An arginine on one helix of the target, a bacterial PspA-associated domain-containing protein, reaches out to both chains of the antibody Fv that serves as our starting binder. No experiment stands behind what follows: structures and binding effects alike are computed predictions.

Target sequence: MIIRIVGEGQWQVPDTEMGHLNRIDARVEHAIEAASQNELTEALTELVTTVRTVGTPVADDNIVDSNLIVPDVSATIEEVSVWLSENPTGDGLIPG

Starting design: VH: QITLKESGPTLVKPTQTLTLTCSFSGFSVSESGYDDGWIRQPPGKALEWLALIWSTGTSLHTTSLKTRLTISKDTSKNQVVLTMTNMDPVDTATYYCARTGIPITPDDELEDIWGQGTTVTVSS VL: ELVLTQPPSVSAAPGQKVTISCSGSSSNIGSYEVSWYQQLPGTAPKLLIYDNSKRPSGIPDRFSGSKSGTSATLGITGLQTGDEADYYCGTWDGSRSGDVFGGGTELTVL

The predicted pose of the binder on its target:
Amino acid sequence: MIIRIVGEGQWQVPDTEMGHLNRIDARVEHAIEAASQNELTEALTELVTTVRTVGTPVADDNIVDSNLIVPDVSATIEEVSVWLSENPTGDGLIPG
Amino acid sequence: QITLKESGPTLVKPTQTLTLTCSFSGFSVSESGYDDGWIRQPPGKALEWLALIWSTGTSLHTTSLKTRLTISKDTSKNQVVLTMTNMDPVDTATYYCARTGIPITPDDELEDIWGQGTTVTVSS
Amino acid sequence: ELVLTQPPSVSAAPGQKVTISCSGSSSNIGSYEVSWYQQLPGTAPKLLIYDNSKRPSGIPDRFSGSKSGTSATLGITGLQTGDEADYYCGTWDGSRSGDVFGGGTELTVL
């Protein structure tokens, strides 16, 4: 799985770790439903930190297909809400 | 070292409201990165997840019992509280509180800690 | 009706190997990490496996976990009489927005 963190780069994450990331993404979705910026910031921080820790960085000079895009930890409720409205299946931040 | 202990009534009459308290020792209910929640087990039956609450107060409940369950934190007492309304004999079970941490690194130690459970009987 | 299906019981002799299956769907095992719990008689459940295949400190390596598609498997080698317990799989279910457990498997060693 190739995951891009906005403004940072890409990581290759083993498929065995995707269940963990999906669980954190569900927390992002619920933070939006609760309109809790603090919950969103915590969930995004956890998501980005996990990707950096379990992933292997992909060099910037490689041809790149991203399977998933993760917003910056400073993303607001409004910004993430727009991203989720473009994916109404309830899968969180999974890109279409 | 983190320990959890359930407390509350062991006998409840049908229609009454059950309130269970989970007391944390050695760690704060305010810390982020944990699912703090409740699981029950009827005698001789499987575990059933009931509810969880996050550090920010966001809570989730099993769909079938959502209208009967409330989960909350009391940070001044370092407790997580479950309230279940309209008790029925089928709700007789051992109730466990548990804390689960989400590991961030491959070598990160998971914190998954259960209380010993409290048995609640619902009978007239 | 259970979301995650486990065999009701398994048995084997001391020193042997058993596997316990957990069958779910794309809304749970197919999308989320799987945990396994041991419940000795009269005690609270204890975590054996998390994140599909990882062991907490203090869990011997004769316990193993794996996941393929919408199924997960707990493996136990070198069976001991102290392993007699109920075993549960658990995971998040996205369609229910909550955790789900399997029905449990009773392991008998003899």

That arginine is Arg23. Binder residues always carry the label heavy or light and are numbered sequentially along each chain; unlabelled residues belong to the target. At the start, Arg23 forms a salt bridge with heavy Asp35 and lies against light Tyr32 and light Trp92. CDR-H2 meets Arg27, His30, Glu39 and Glu42, while CDR-H3 reaches His20, Thr49 and Thr53. This design is the first running best.

What happens with heavy Leu60→Tyr/light Ser31→His?

Prediction: The candidate is a poorer predicted binder. In the running best, heavy Leu60 rests against His30 and light Ser31 makes a backbone hydrogen bond to Asn22. The two larger rings may crowd these spots, but without a reliable pose that remains an inference.

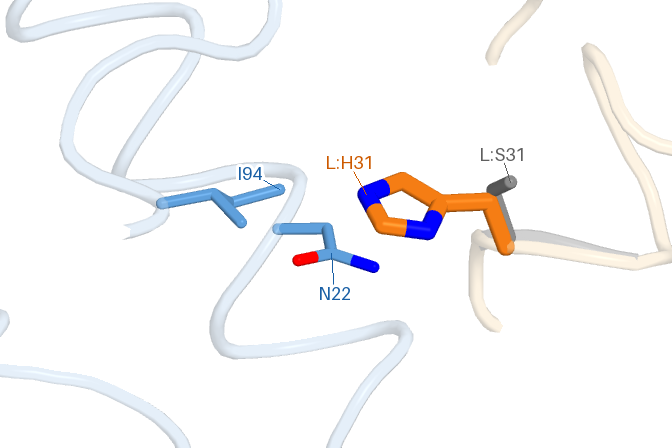
Light Ser31→His is overlaid on the earlier pose near Asn22 and Ile94, with the old side chain gray, the new one orange and target residues blue. Dashes in these pictures mark polar contacts in a single prediction; only those that persist from model to model count as bonds in the text.

How does light Trp92→Asp/light Ser97→Asn fare?

Prediction: It is a poorer predicted binder, with no dependable placement on the target. Light Ser97 has no lasting contact to lose, whereas light Trp92 lies against Arg23. A broad aromatic ring suits arginine's flat, charged end, and a short acid may be no substitute.

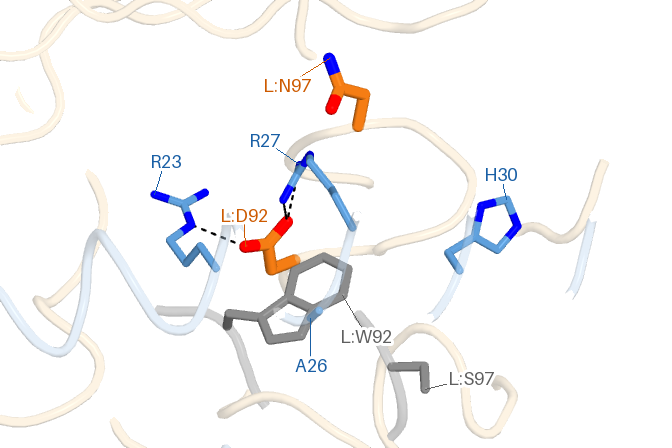
Light Trp92→Asp/light Ser97→Asn is shown with Arg23, Ala26, Arg27 and His30.

What about heavy Pro106→Phe/light Trp92→Gln?

Prediction: This pair also gives a poorer predicted binder. It replaces the proline touching Thr53 and the ring beside Arg23, and the resulting pose is uncertain. Either edit could be responsible.

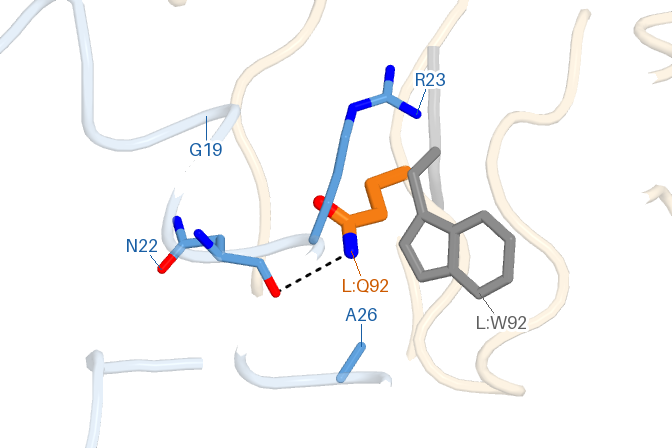
Light Trp92→Gln appears with Gly19, Asn22, Arg23 and Ala26.

What comes of heavy Asp35→Gly/heavy Ile102→Ala?

Prediction: The result is a poorer predicted binder, so the start remains the running best. Glycine cannot form the salt bridge to Arg23, and alanine offers His20 less surface than isoleucine does. No trustworthy pose emerges to show the consequences.

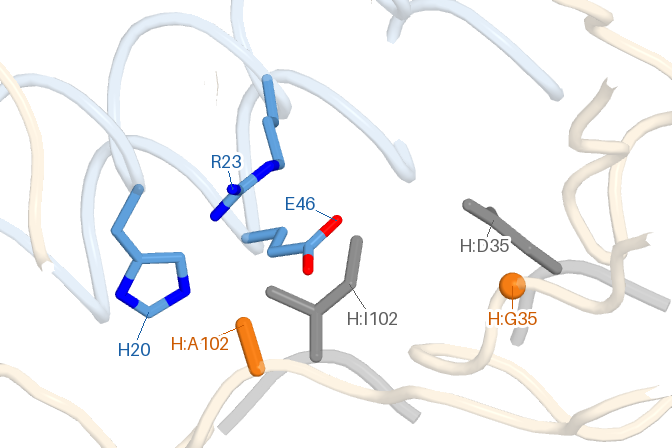
Heavy Asp35→Gly/heavy Ile102→Ala is drawn with His20, Arg23 and Glu46.

How does heavy Leu52→Glu/heavy Thr58→Ser compare?

Prediction: It is a better predicted binder and becomes the running best. Heavy Leu52 only grazes Arg23, but the glutamate forms a salt bridge with it. Heavy Ser58 sits against Glu39 and hydrogen-bonds to it, where threonine merely brushes Ala34 and Glu39.

Elsewhere, heavy Asp35 gains a salt bridge with Arg27, light Trp92 picks up Ala26, and heavy Ile102 loosens from His20. Supplying two acids for two arginines plausibly helps, though the serine may share the credit.

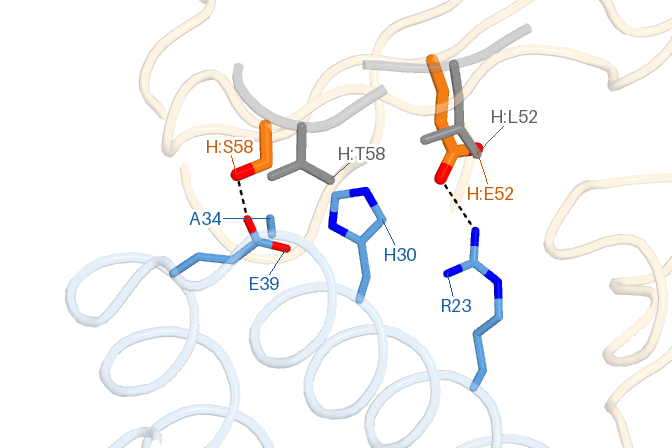
Heavy Leu52→Glu/heavy Thr58→Ser is shown with Arg23, His30, Ala34 and Glu39.

What does heavy Ser32→Thr/heavy Ile102→Arg do?

Prediction: It makes a better predicted binder, and both edits carry forward. This candidate's contacts do not explain why. Heavy Thr32 skims Glu42 as the serine does, heavy Arg102 finds no consistent partner in place of isoleucine's faint contact with His20, and heavy Ser58 loses its packing against Glu39.

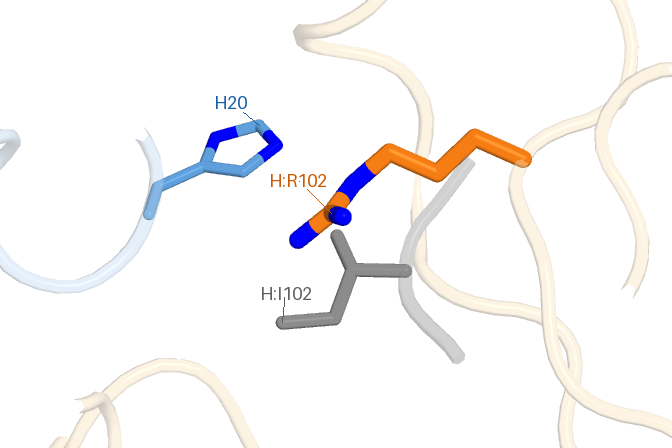
Heavy Ile102→Arg appears with His20, the old binder overlaid on the new pose.

What follows from heavy Thr56→His/light Ser31→Gln?

Prediction: The candidate is a better predicted binder and takes over as the running best. Heavy Thr56 leans on Glu39 and Glu42; the histidine lies against Asn38 and Glu39, hydrogen-bonds to Glu42 and makes a backbone hydrogen bond to Glu39. Light Gln31 keeps the backbone bond to Asn22.

More backbone hydrogen bonds appear nearby: heavy Gly33 to Glu42, and heavy Gly57 and heavy Ser58 to Glu39, the serine giving up its side-chain bond. This suggests a closer fit around the two glutamates, although neither edit is tested alone.

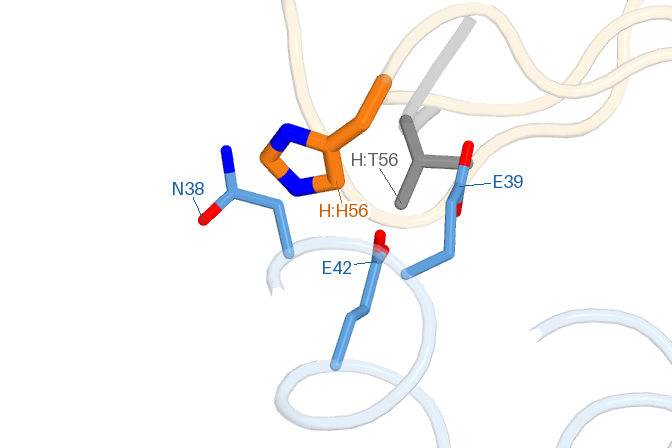
Heavy Thr56→His is drawn with Asn38, Glu39 and Glu42.

How does heavy Thr32→His/light Trp92→Asp turn out?

Prediction: It is a far poorer predicted binder and cannot be placed reliably. Heavy Thr32 has only a glancing contact with Glu42, while light Trp92 covers Arg23 and Ala26. Suspicion falls on the lost tryptophan, whose replacement has now accompanied three setbacks.

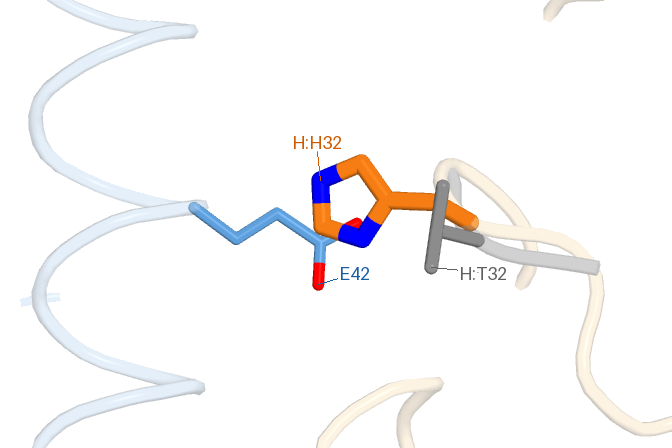
Heavy Thr32→His is overlaid on the earlier pose beside Glu42.

What about heavy Ser59→Thr/heavy Arg102→Leu?

Prediction: This is a much poorer predicted binder. In the current running best, heavy Arg102 does have partners, forming salt bridges with Glu42 and Glu46 despite lying near the like charge of Arg27. Leucine keeps the packing against Arg27 and Glu46 but cannot make those bridges.

Heavy Thr59 also loses serine's backbone hydrogen bond to His30, and heavy positions 56 to 58 lose theirs to Glu39. Heavy Ser58 regains its side-chain bond and light Glu33 meets Arg23, but light Asp51 comes near the similarly charged Glu17. The lost polar contacts probably outweigh the gains.

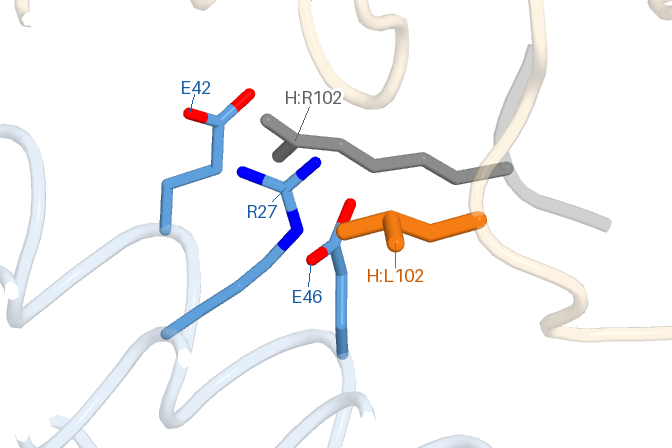
Heavy Arg102→Leu is shown with Arg27, Glu42 and Glu46.

What happens with heavy Asp35→Glu/heavy Trp54→Pro?

Prediction: A far poorer predicted binder results, with no settled pose. Heavy Asp35 pairs with Arg27, and heavy Trp54 spans Arg27, His30 and Glu39. Glutamate keeps the charge but lengthens the reach, while proline removes the broad ring and may distort the loop.

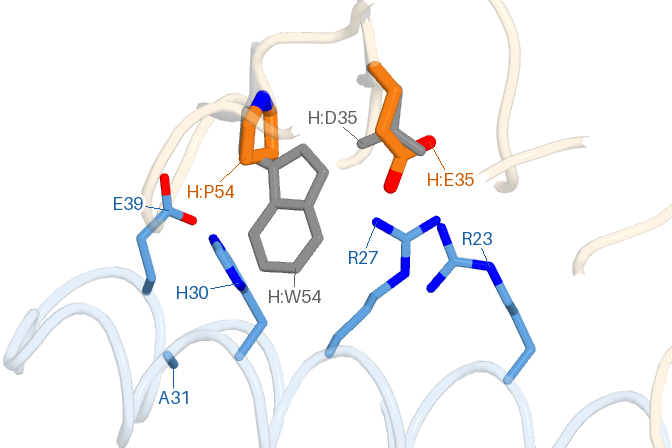
Heavy Asp35→Glu/heavy Trp54→Pro is overlaid on the earlier pose with Arg23, Arg27, His30 and Glu39.

How does heavy Ser55→Arg/light Tyr32→Asp fare?

Prediction: It is a far poorer predicted binder. The edits replace a small hydrogen-bond partner of Glu42 and a ring resting on Asn22 and Arg23. Both new charges look complementary on paper, yet no convincing pose forms, suggesting that charge alone cannot replace fit.

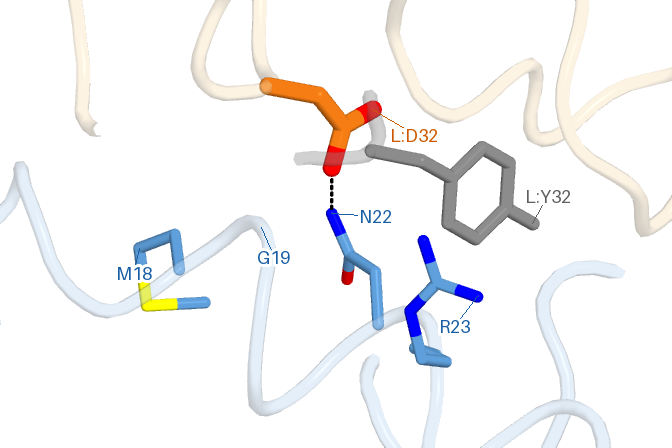
Light Tyr32→Asp appears with Met18, Gly19, Asn22 and Arg23.

What does heavy His56→Ser/light Asp99→Glu do?

Prediction: It yields a much poorer predicted binder. Heavy Ser56 hydrogen-bonds to Glu42 through side chain and backbone, but lacks histidine's contacts with Asn38 and Glu39. Light Glu99 just grazes Arg23, where the aspartate has no regular contact.

Heavy Gly57 and heavy Ser58 lose their backbone bonds to Glu39, though the latter regains a side-chain bond, and heavy Trp54 slips off His30. A ring at heavy position 56 may help seat the whole loop.

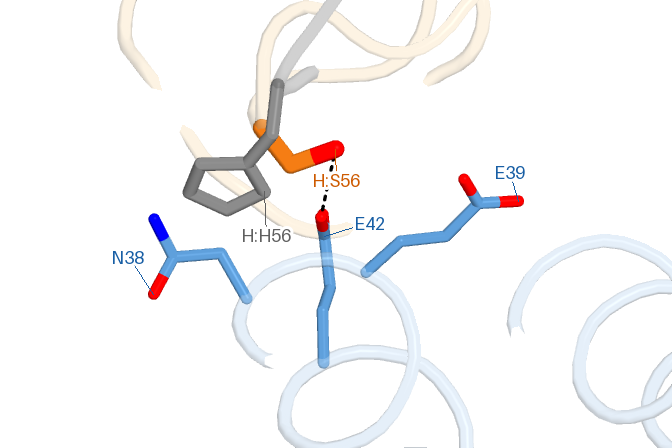
Heavy His56→Ser is drawn with Asn38, Glu39 and Glu42.

What comes of heavy Ser55→Leu/light Tyr32→Gly?

Prediction: The candidate is a far poorer predicted binder, and its placement is unclear. Leucine has no hydroxyl to offer Glu42, and glycine leaves no side chain to lie against Asn22 and Arg23. Either loss could matter.

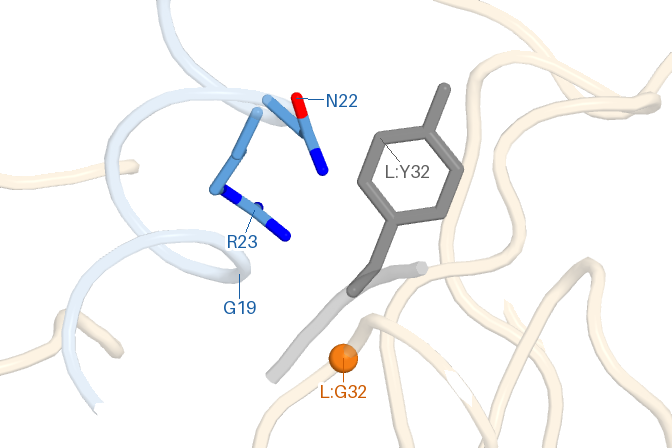
Light Tyr32→Gly is shown with Gly19, Asn22 and Arg23.

How does heavy Asp112→Glu/light Tyr32→Arg compare?

Prediction: It too is a far poorer predicted binder without a dependable pose. Heavy Asp112 makes no sustained target contact and its edit is mild. The likelier cause is trading the tyrosine ring for a positive charge beside Arg23.

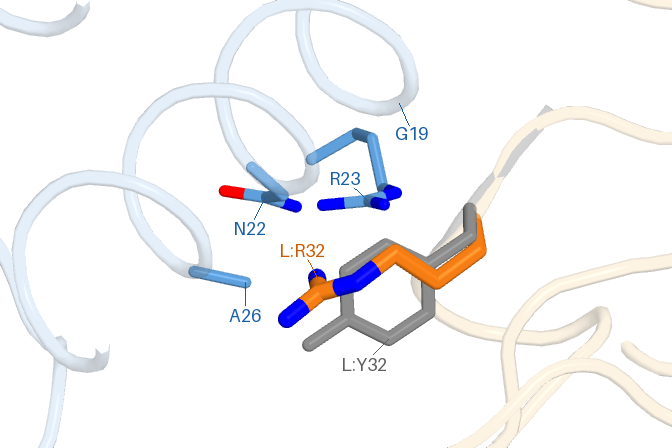
Light Tyr32→Arg is overlaid on the earlier pose with Gly19, Asn22, Arg23 and Ala26.

What follows from heavy Asp35→Phe/heavy Ser58→Val?

Prediction: This candidate is a poorer predicted binder, and it sits differently on the target. Heavy Phe35 lies against Ile24 and Arg27, with the salt bridge to Arg27 gone. Heavy Val58 still touches Glu39 and adds Glu42, to which its backbone bond shifts. The added packing apparently fails to repay what is lost, though the changed pose blurs the comparison.

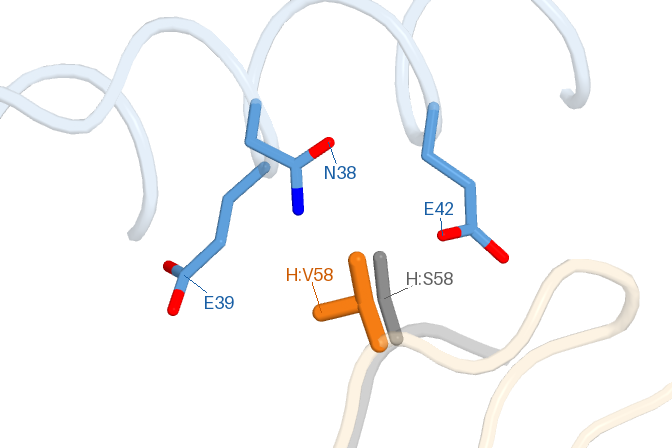
Heavy Ser58→Val appears with Asn38, Glu39 and Glu42, the old binder overlaid on the new pose.

What about heavy Trp54→Met/heavy His56→Tyr?

Prediction: It is a roughly equal predicted binder, so the running best stays. Methionine keeps only His30 of tryptophan's three partners. Tyrosine lies against Asn38, Glu39 and Glu42 and preserves the backbone bond to Glu39, though not the hydrogen bond to Glu42.

Heavy Ser58 trades its packing from Glu39 to His30 and hydrogen-bonds to both, while heavy Ile104 leaves Glu46 and Thr49. Gains and losses seem to balance.

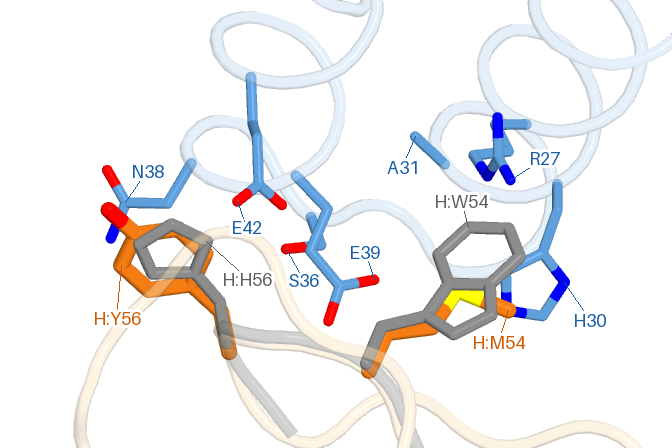
Heavy Trp54→Met/heavy His56→Tyr is drawn with Arg27, His30, Asn38, Glu39 and Glu42.

How does heavy Trp54→Gln/heavy Leu60→Gln turn out?

Prediction: The pair makes a far poorer predicted binder, with an unresolved pose. Both original side chains rest on His30, and the tryptophan also meets Arg27 and Glu39. Since methionine is tolerated at heavy position 54 in the previous candidate, this patch may need nonpolar cover more than tryptophan itself.

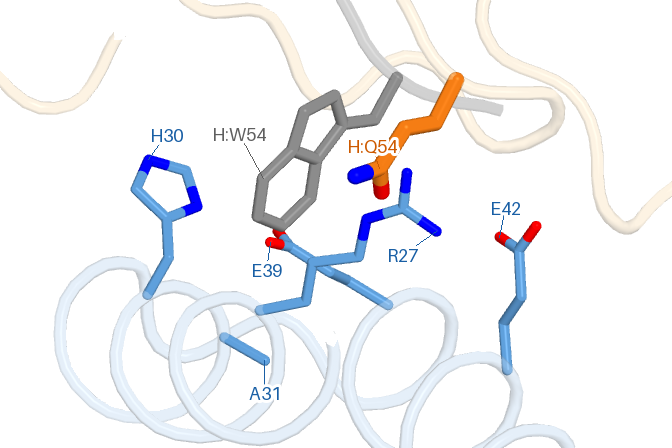
Heavy Trp54→Gln is shown with Arg27, His30, Ala31, Glu39 and Glu42.

What happens with heavy His56→Ser/heavy Arg102→Ala?

Prediction: It is a much poorer predicted binder and finds no reliable placement. The edits remove the ring against Asn38 and Glu39 along with the charge that bridges Glu42 and Glu46, probably weakening two holds on the same acidic stretch.

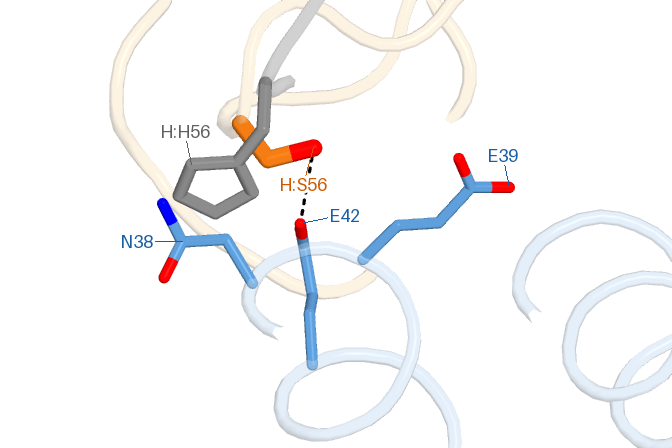
Heavy His56→Ser appears with Asn38, Glu39 and Glu42.

The overall best carries heavy Ser32→Thr/heavy Leu52→Glu/heavy Thr56→His/heavy Thr58→Ser/heavy Ile102→Arg/light Ser31→Gln. It is a far better predicted binder than the start, and its interface is modelled with moderate confidence.

Final design: VH: QITLKESGPTLVKPTQTLTLTCSFSGFSVSETGYDDGWIRQPPGKALEWLAEIWSHGSSLHTTSLKTRLTISKDTSKNQVVLTMTNMDPVDTATYYCARTGRPITPDDELEDIWGQGTTVTVSS VL: ELVLTQPPSVSAAPGQKVTISCSGSSSNIGQYEVSWYQQLPGTAPKLLIYDNSKRPSGIPDRFSGSKSGTSATLGITGLQTGDEADYYCGTWDGSRSGDVFGGGTELTVL

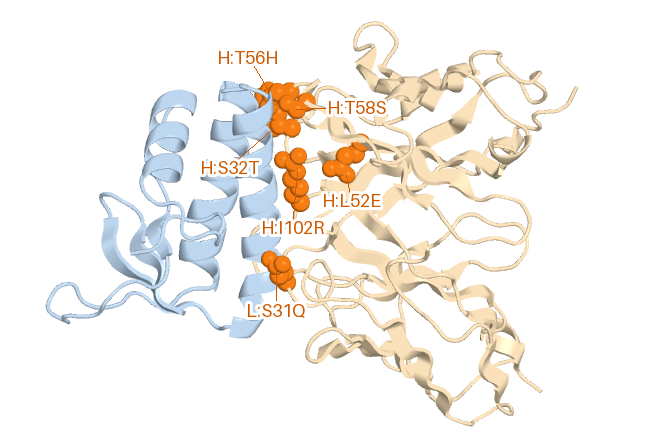
The whole final complex shows the target in pale blue and the binder in pale orange, with side chains that differ from the start as orange spheres.

So what does this target want? Because every edit comes paired, the preferences of single positions are inferred. Around the target's arginines, the predictions favor acids alongside aromatic rings: heavy Glu52 for Arg23, heavy Asp35 for Arg27, and light Tyr32 and light Trp92 against Arg23. Over His30, they favor nonpolar bulk at heavy positions 54 and 60.

Along the acidic stretch, they favor a small hydrogen-bonding side chain at heavy positions 55 and 58, a polar ring such as histidine at heavy position 56, and arginine at heavy position 102 for Glu42 and Glu46, with the CDR-H2 backbone bonded to Glu39. They disfavor stripping away the light-chain rings, making the cover over His30 polar, shrinking heavy His56, or neutralizing the side chains that form salt bridges.